# A nanobody against a PqqD family protein

A phenylalanine on a strand, next to a helix lined with leucines, marks this site on a PqqD family protein from Mycoplasmatota. Our binder is a nanobody, numbered sequentially along its chain, and every mutation belongs to it. All structures and changes in binding here are computed, not measured.

Target: MNKDIEIKKSPKKLYIFSEDREIILEDNSKAYVLFEIIENGEKFLVLTNGEAFIFTKEVNNRLEELEDSGEIEILLDLLSDFLDENILVDKDGNSIMDKLILDSEETNE

Starting nanobody: QVQLVESGGGLVQPGRSLRLSCAASGYPVSSYDQAWYRQAPGKQRELVASILSSGITVYADSVKGRFTISRDNGKNTVYLQMNSLKPEDTAVYYCNVIFRKYWGQGTQVTVSS

Backbone model:
């Protein structure tokens, strides 16, 4: 195994503000699914509203925001990998990464 | 320009306490997910504690109950209170905004008899 296993790892545009990603949270705000994962029979979803990441777990067919440090730590690692592979864009194809990540691409001032 | 400066490290005996400070400029600490990381020689940098913009705090299992992350929005500063220090806490400690890829010099914490 050599170090070049990252073939085709150039980030690709991901149009996140689509109806098939949309979830209406309990406060009637909108969020969009970035990815989901099932671990030990529990379903976790990482969402964004375009300004922040939201870490949730499905409990009794409802989404609850995570407060468990171990669960959030795991999801942060997975989100890091996800963002290495994807550039999140709005409906016009413009990157929203500067709104989500401080110093997302450069800034040497 | 975004800048974060770590301070407060030092050499201490096991069981003692230290408070690390992360003075931030160029952005408000309340608007982003802040975290402390550490890196011991020969190991990968690991997340120690984070305080999300929502106020939720997250801790690695190895520091739960001993470390407390907090922030002072008026001073634009993030803190890590480290109690009951152990030799395995020895590392260079860094603060950052989660997912930001630029790192400062960190502050050395050494716990030794």
């Amino acid at each position: 195994m050599n170090k070049d296993i990252e073939i085709k790892k150039s980030p690709k545009k991901l149009y996140i503000f689509s109806e098939d990603r949309e979830i209406i949270l309990e406060d009637n705000s909108k969020a969009y699914v970035l990815f989901e994962i099932i671990e030990n029979g529990e379903k976790f979803l990482v969402l964004t509203n375009g300004e922040a990441f939201i870490f949730t777990k499905e409990v009794n067919n409802r989404l609850e925001e995570l407060e468990d440090s171990g669960e959030i730590e795991i999801l942060l690692d997975l989100l890091s990998d996800f963002l290495d592979e994807n550039i999140l864009v709005d409906k016009d194809g413009n990157s929203i990464m500067d709104k989500l990540i401080l110093d997302s691409e450069e800034t040497n001032e | 320009q975004v800048q974060l400066v770590e301070s407060g490290g030092g050499l201490v005996q096991p069981g003692r306490s230290l408070r690390l400070s992360c003075a931030a400029s160029g952005y408000p600490v309340s608007s982003y997910d802040q975290a402390w990381y550490r890196q011991a020689p020969g190991k990968q940098r690991e997340l120690v504690a984070s305080i999300l913009s929502s106020g939720i705090t997250v801790y690695a299992d190895s520091v739960k109950g001993r470390f407390t992350i907090s922030r002072d929005n008026g001073k634009n500063t993030v803190y890590l209170q480290m109690n009951s220090l152990k030799p395995e806490d020895t590392a260079v400690y860094y603060c950052n905004v989660i997912f930001r890829k630029y790192w400062g010099q960190g502050t050395q914490v050494t716990v030794s008899s």

## The CDR loops around target F53

After D33N in CDR1, I56V in CDR2 and I98L in CDR3, does predicted binding go down? No, it goes up, and this mutant becomes the running best. Binder D33 has no steady contact, whereas N33 hydrogen-bonds to the backbone of target F53. Binder V56 keeps the packing on target E65 and E67, and position 98 still only grazes the target. A neutral amide plausibly suits this acidic protein, but the three mutations share the credit.

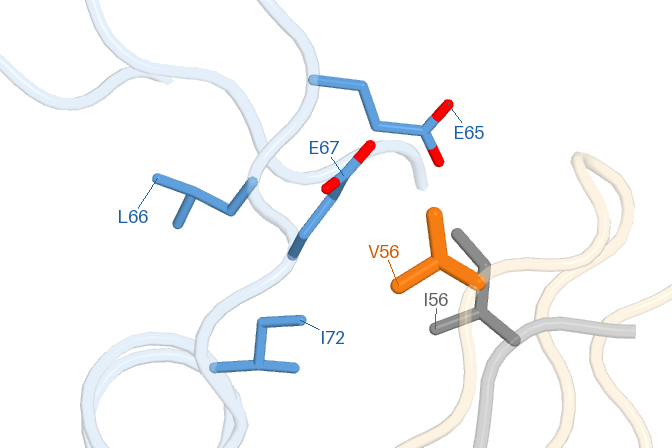
I56V beside target E65 and E67, with the old side chain gray, the new one orange and target residues blue. Here and below, any dashes link polar atoms that lie close in one sampled model; the text goes by what most predictions agree on, which may be fewer bonds.

Can we expect binding to rise after N33I and F99L? No, it is predicted to fall sharply, and the mutant cannot be placed reliably. Isoleucine has no side-chain group for the hydrogen bond. In CDR3, leucine may underfill the patch where binder F99 rests on target F53, L76, L79, S80 and L83.

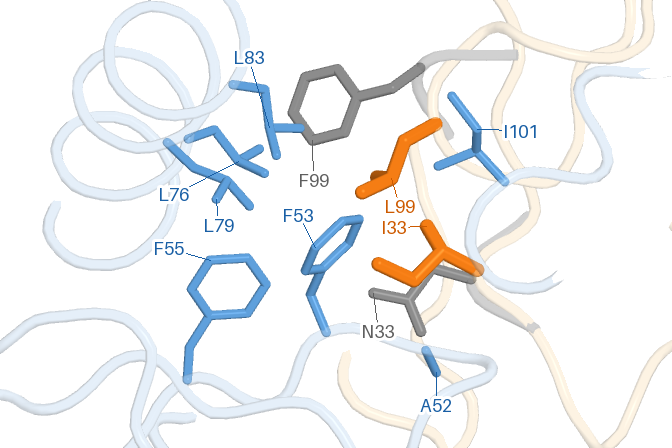
F99L and N33I, laid onto the earlier pose, near target F53, L76 and L79.

What is the verdict on Y32V in CDR1, with L98V and Y102F in CDR3? Detrimental, by prediction. Binder Y32 packs on target E51 and L102 and hydrogen-bonds to the backbone of target K99, while valine merely brushes them. The other two positions keep their contacts, making position 32 the likeliest cause.

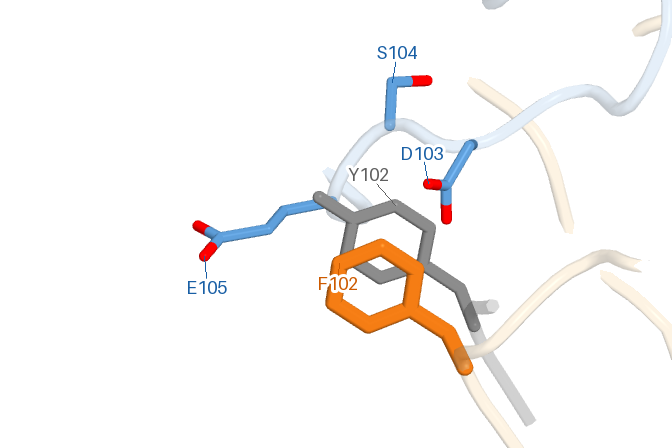
Y102F beside target D103, S104 and E105.

Is it true that the mutant with N33W and F99A binds more poorly than the running best? Yes, far more poorly in the prediction, with no trustworthy pose. Tryptophan may crowd the spot where asparagine bonds, and alanine offers only a methyl group to the hydrophobic patch.

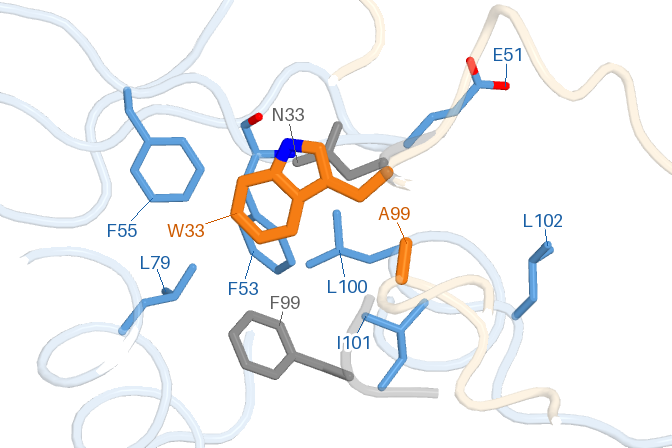
F99A and N33W, laid onto the earlier pose, near target F53, F55 and L79.

Is the interaction likely to be reinforced by Y27I in CDR1? No, it is likely to be badly undermined, and the pose becomes uncertain. Binder Y27 packs on target L102. Isoleucine is hydrophobic too, so the ring's reach or its support of the loop may be what matters.

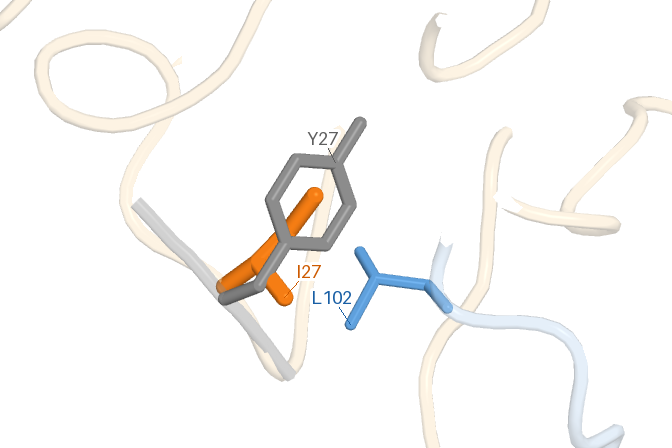
Y27I, laid onto the earlier pose, beside target L102.

Does Y32K reduce affinity for the target? No, predicted affinity increases, and we carry this mutation forward. Lysine keeps the tyrosine's packing and its bond to the backbone of target K99, then adds a salt bridge and a hydrogen bond to the backbone of target E51. A long, positive side chain apparently suits this acidic loop, where the short valine makes little contact.

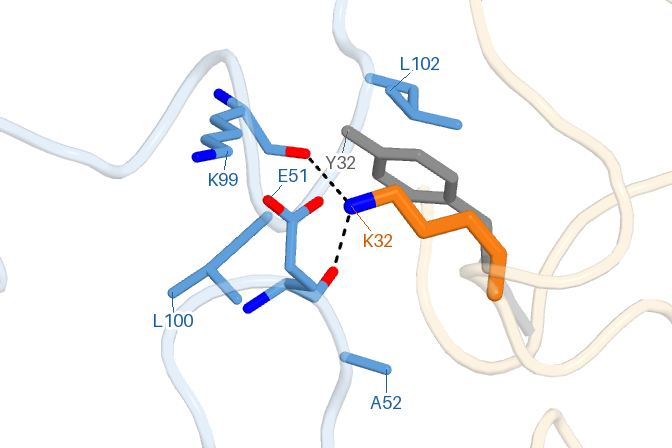
Y32K among target E51, K99 and L102.

After Y27V, S54N in CDR2 and F99W, does predicted binding go down? Yes, steeply, and no dependable pose emerges. The mutations disturb three contacts at once: the ring on target L102, the serine's hydrogen bond to target E65, and the fit in the hydrophobic patch. Tryptophan may be too bulky, but we cannot single it out.

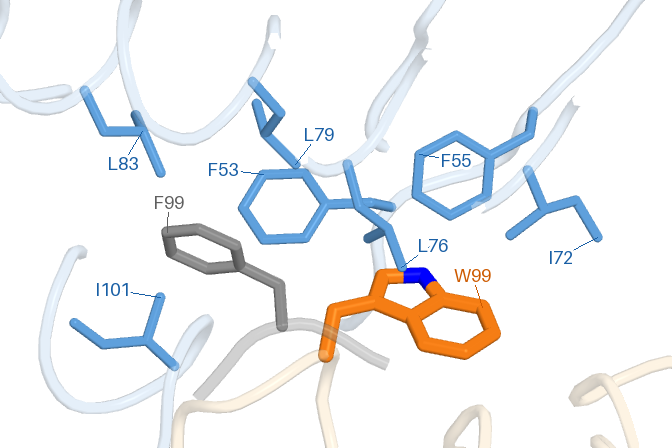
F99W, laid onto the earlier pose, among target F53, L76, L79 and L83.

## CDR3 and its neighbours

Should binding rise after S31K in CDR1, with R100L and Y102L in CDR3? No, it falls a long way in the model. Binder L100 still packs on target L102 but lacks the arginine's hydrogen bond to that backbone. Binder L102 gives up the tyrosine's contact with target E105, and binder K31, like the serine, hardly reaches target E51 and A52.

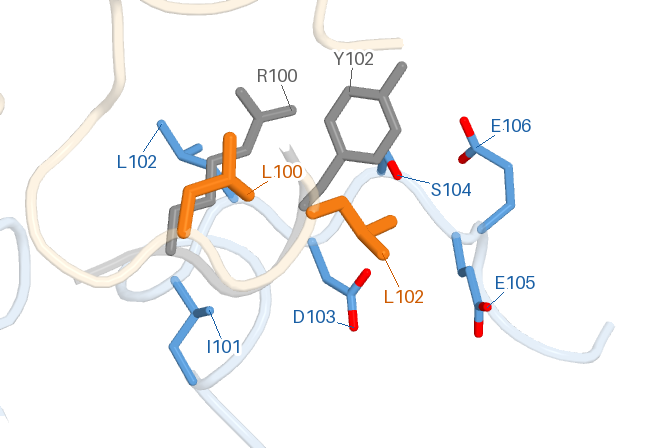
R100L and Y102L along target residues I101 to E106.

And the verdict on R100K alone? Strongly detrimental, as computed, with no reliable placement. Lysine preserves the charge, so charge alone seems insufficient. It may fail to reproduce the arginine's bond and packing at target L102.

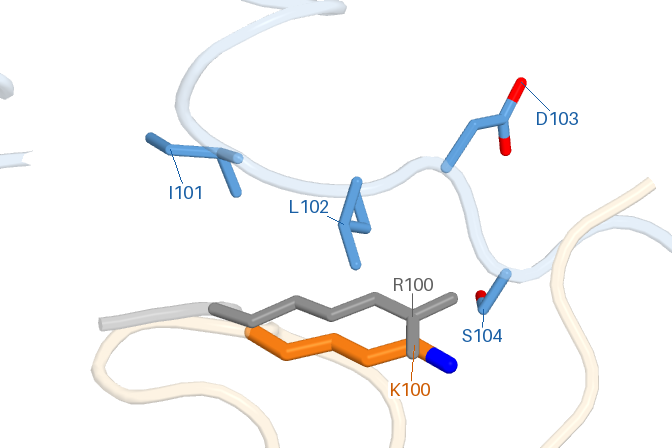
R100K beside target I101, L102 and D103.

Would we be right to think that V58T in CDR2, with L98W, binds more poorly than the running best? Yes, the prediction is much poorer and the pose is in doubt. Threonine brings a hydroxyl to where valine packs on target E67, S69 and I72. Tryptophan may not fit the leucine's place against target L76.

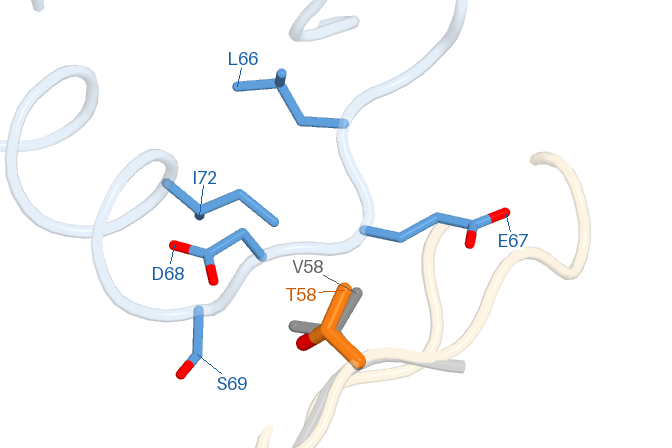
V58T beside target E67, S69 and I72.

Are Y59V in CDR2, L98I and R100Q likely to reinforce the interaction? No, they are predicted to undermine it. The backbone hydrogen bond from binder position 59 to target S69 disappears, as does the arginine's bond to target L102. Binder I98 still packs on target L76, so the lost bonds are the more plausible explanation.

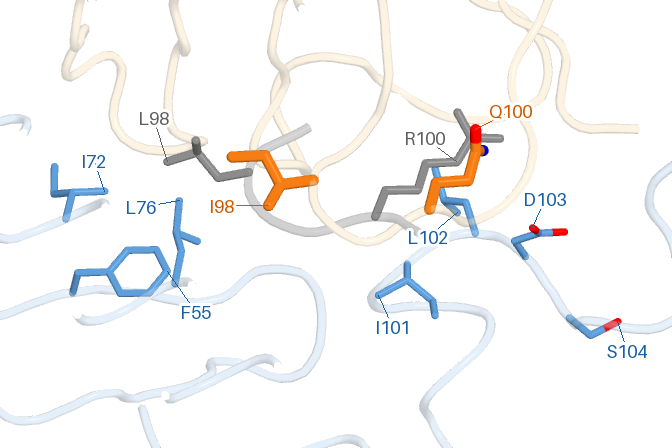
R100Q and L98I near target L76, I101 and L102.

Do R100G and Y102L reduce affinity? No, computed affinity increases greatly, giving a new running best. Glycine surrenders the arginine's contacts, but the pose shifts. Binder L102 packs on target L102 instead of E105, and binder K101 forms a backbone-to-backbone hydrogen bond with target I101. Binder V97 gains packing on target I101, and binder L52 on target F55.

Why might glycine help where leucine, lysine and glutamine do not? Its flexibility may let CDR3 settle against the target's chain. Y102L also appears in a poorer mutant, so it is no guarantee, and neither mutation is tested alone.

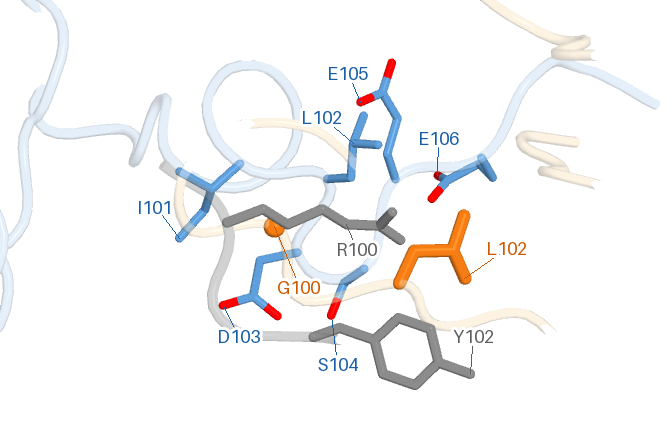
R100G and Y102L along target residues I101 to E106.

## The rim, CDR2 and the hydrophobic patch

After G26S in CDR1, does predicted binding go down? Yes, it does. Neither residue contacts the target steadily, so direct contacts offer no explanation. Elsewhere, binder V2, Y59 and L98 lose their hold on target L102, S69 and F55 respectively, perhaps because serine alters the loop's shape.

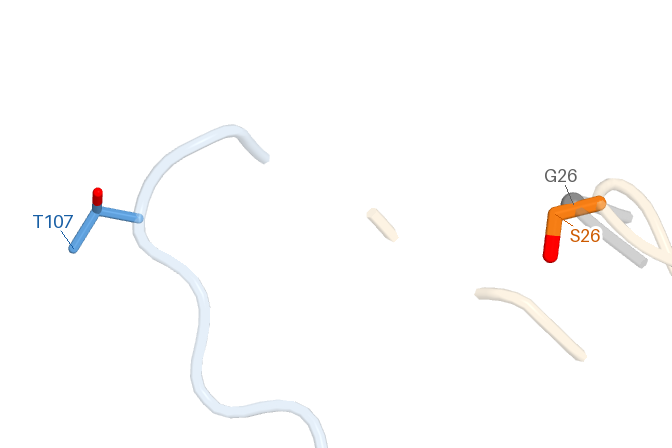
G26S with target T107.

Does the model show binding rising after S54L? No, it shows a large fall. Leucine packs on target I54 and E65 but cannot replace the serine's hydrogen bond to that glutamate, and binder L52 and L98 both slip off target F55. A small hydroxyl seems more useful here than extra hydrophobic surface.

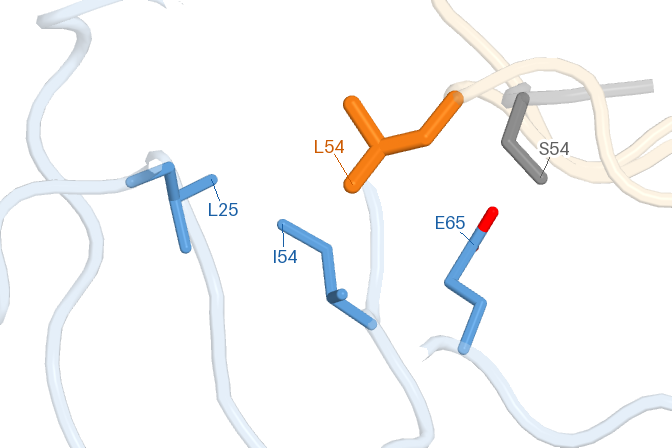
S54L beside target L25, I54 and E65.

What verdict do N33Y, L52G in CDR2 and F99L receive? Very detrimental in the prediction, with no credible pose. The asparagine that bonds to target F53, the leucine on target F55 and the ring in the hydrophobic patch all go together, so their effects cannot be separated.

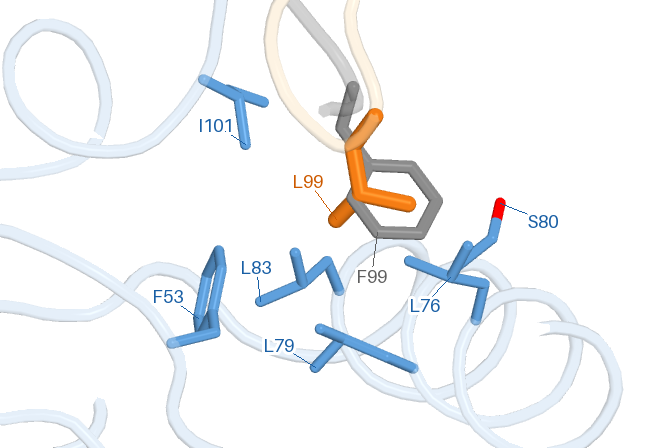
F99L among target F53, L76, L79 and L83.

Is it true that L52I, Y59L and F99M give poorer binding than the running best? Yes, much poorer predicted binding. Binder I52 leaves target F55, and binder M99 covers most of the patch but misses target L83. Binder L59 keeps the backbone bond to target S69, which points to the two losses of packing as likely causes.

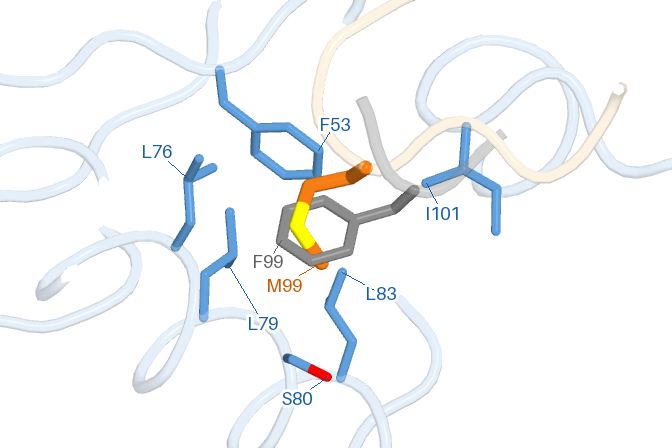
F99M among target F53, L76, L79 and L83.

Is the interaction likely to be reinforced by S31N and K101I in CDR3? No, it is likely to be severely undermined. Binder position 31 stays marginal, while isoleucine loses the lysine's backbone bond to target I101 and its packing on target D103. The pose shifts, breaking the bonds from binder K32 to target E51 and from binder S54 to target E65. A branched residue may sit badly in this stretch of CDR3.

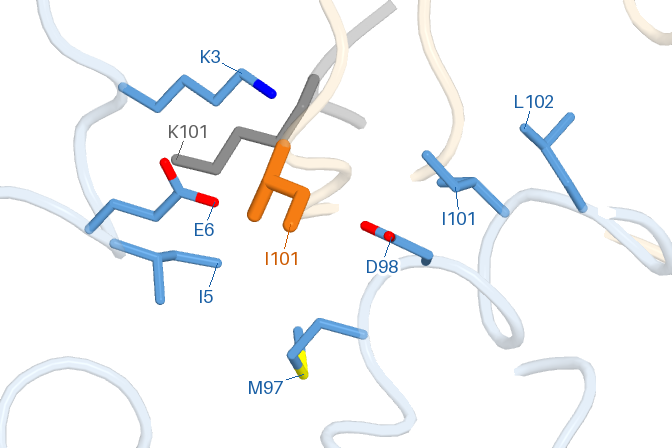
K101I near target D98, I101 and L102.

## What the target asks of a binder

The best design carries Y32K, D33N, I56V, I98L, R100G and Y102L. It is predicted to bind far better than the start, and its modelled interface is confident.

Final nanobody: QVQLVESGGGLVQPGRSLRLSCAASGYPVSSKNQAWYRQAPGKQRELVASILSSGVTVYADSVKGRFTISRDNGKNTVYLQMNSLKPEDTAVYYCNVLFGKLWGQGTQVTVSS

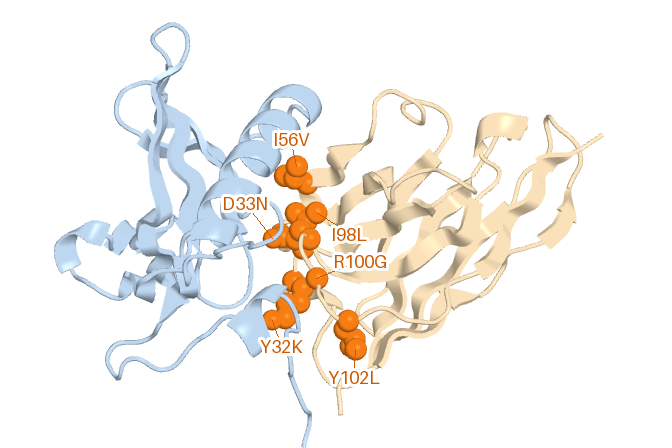
The final complex, with the target pale blue, the binder pale orange and the side chains that differ from the start as orange spheres.

The predictions favor phenylalanine at binder position 99, against target F53 and the neighbouring helix, although its replacements all come with other mutations. Leucines at binder positions 52 and 98 cover target F55, and binder V2, Y27, V97 and L102 surround target L102.

Around this hydrophobic core, they favor well-placed polar groups on the binder: K32 for target E51, N33 for the backbone of target F53, and S54 for target E65. In CDR3 they favor glycine at 100 paired with leucine at 102, with K101 bonding backbone to backbone with target I101.

The predictions argue against removing the binder's ring at 27, replacing its glycine at 26 with serine, or trading its hydrogen-bonding side chains at 32, 33 and 54 for purely hydrophobic ones. Even a conservative swap such as R100K can be costly in the model.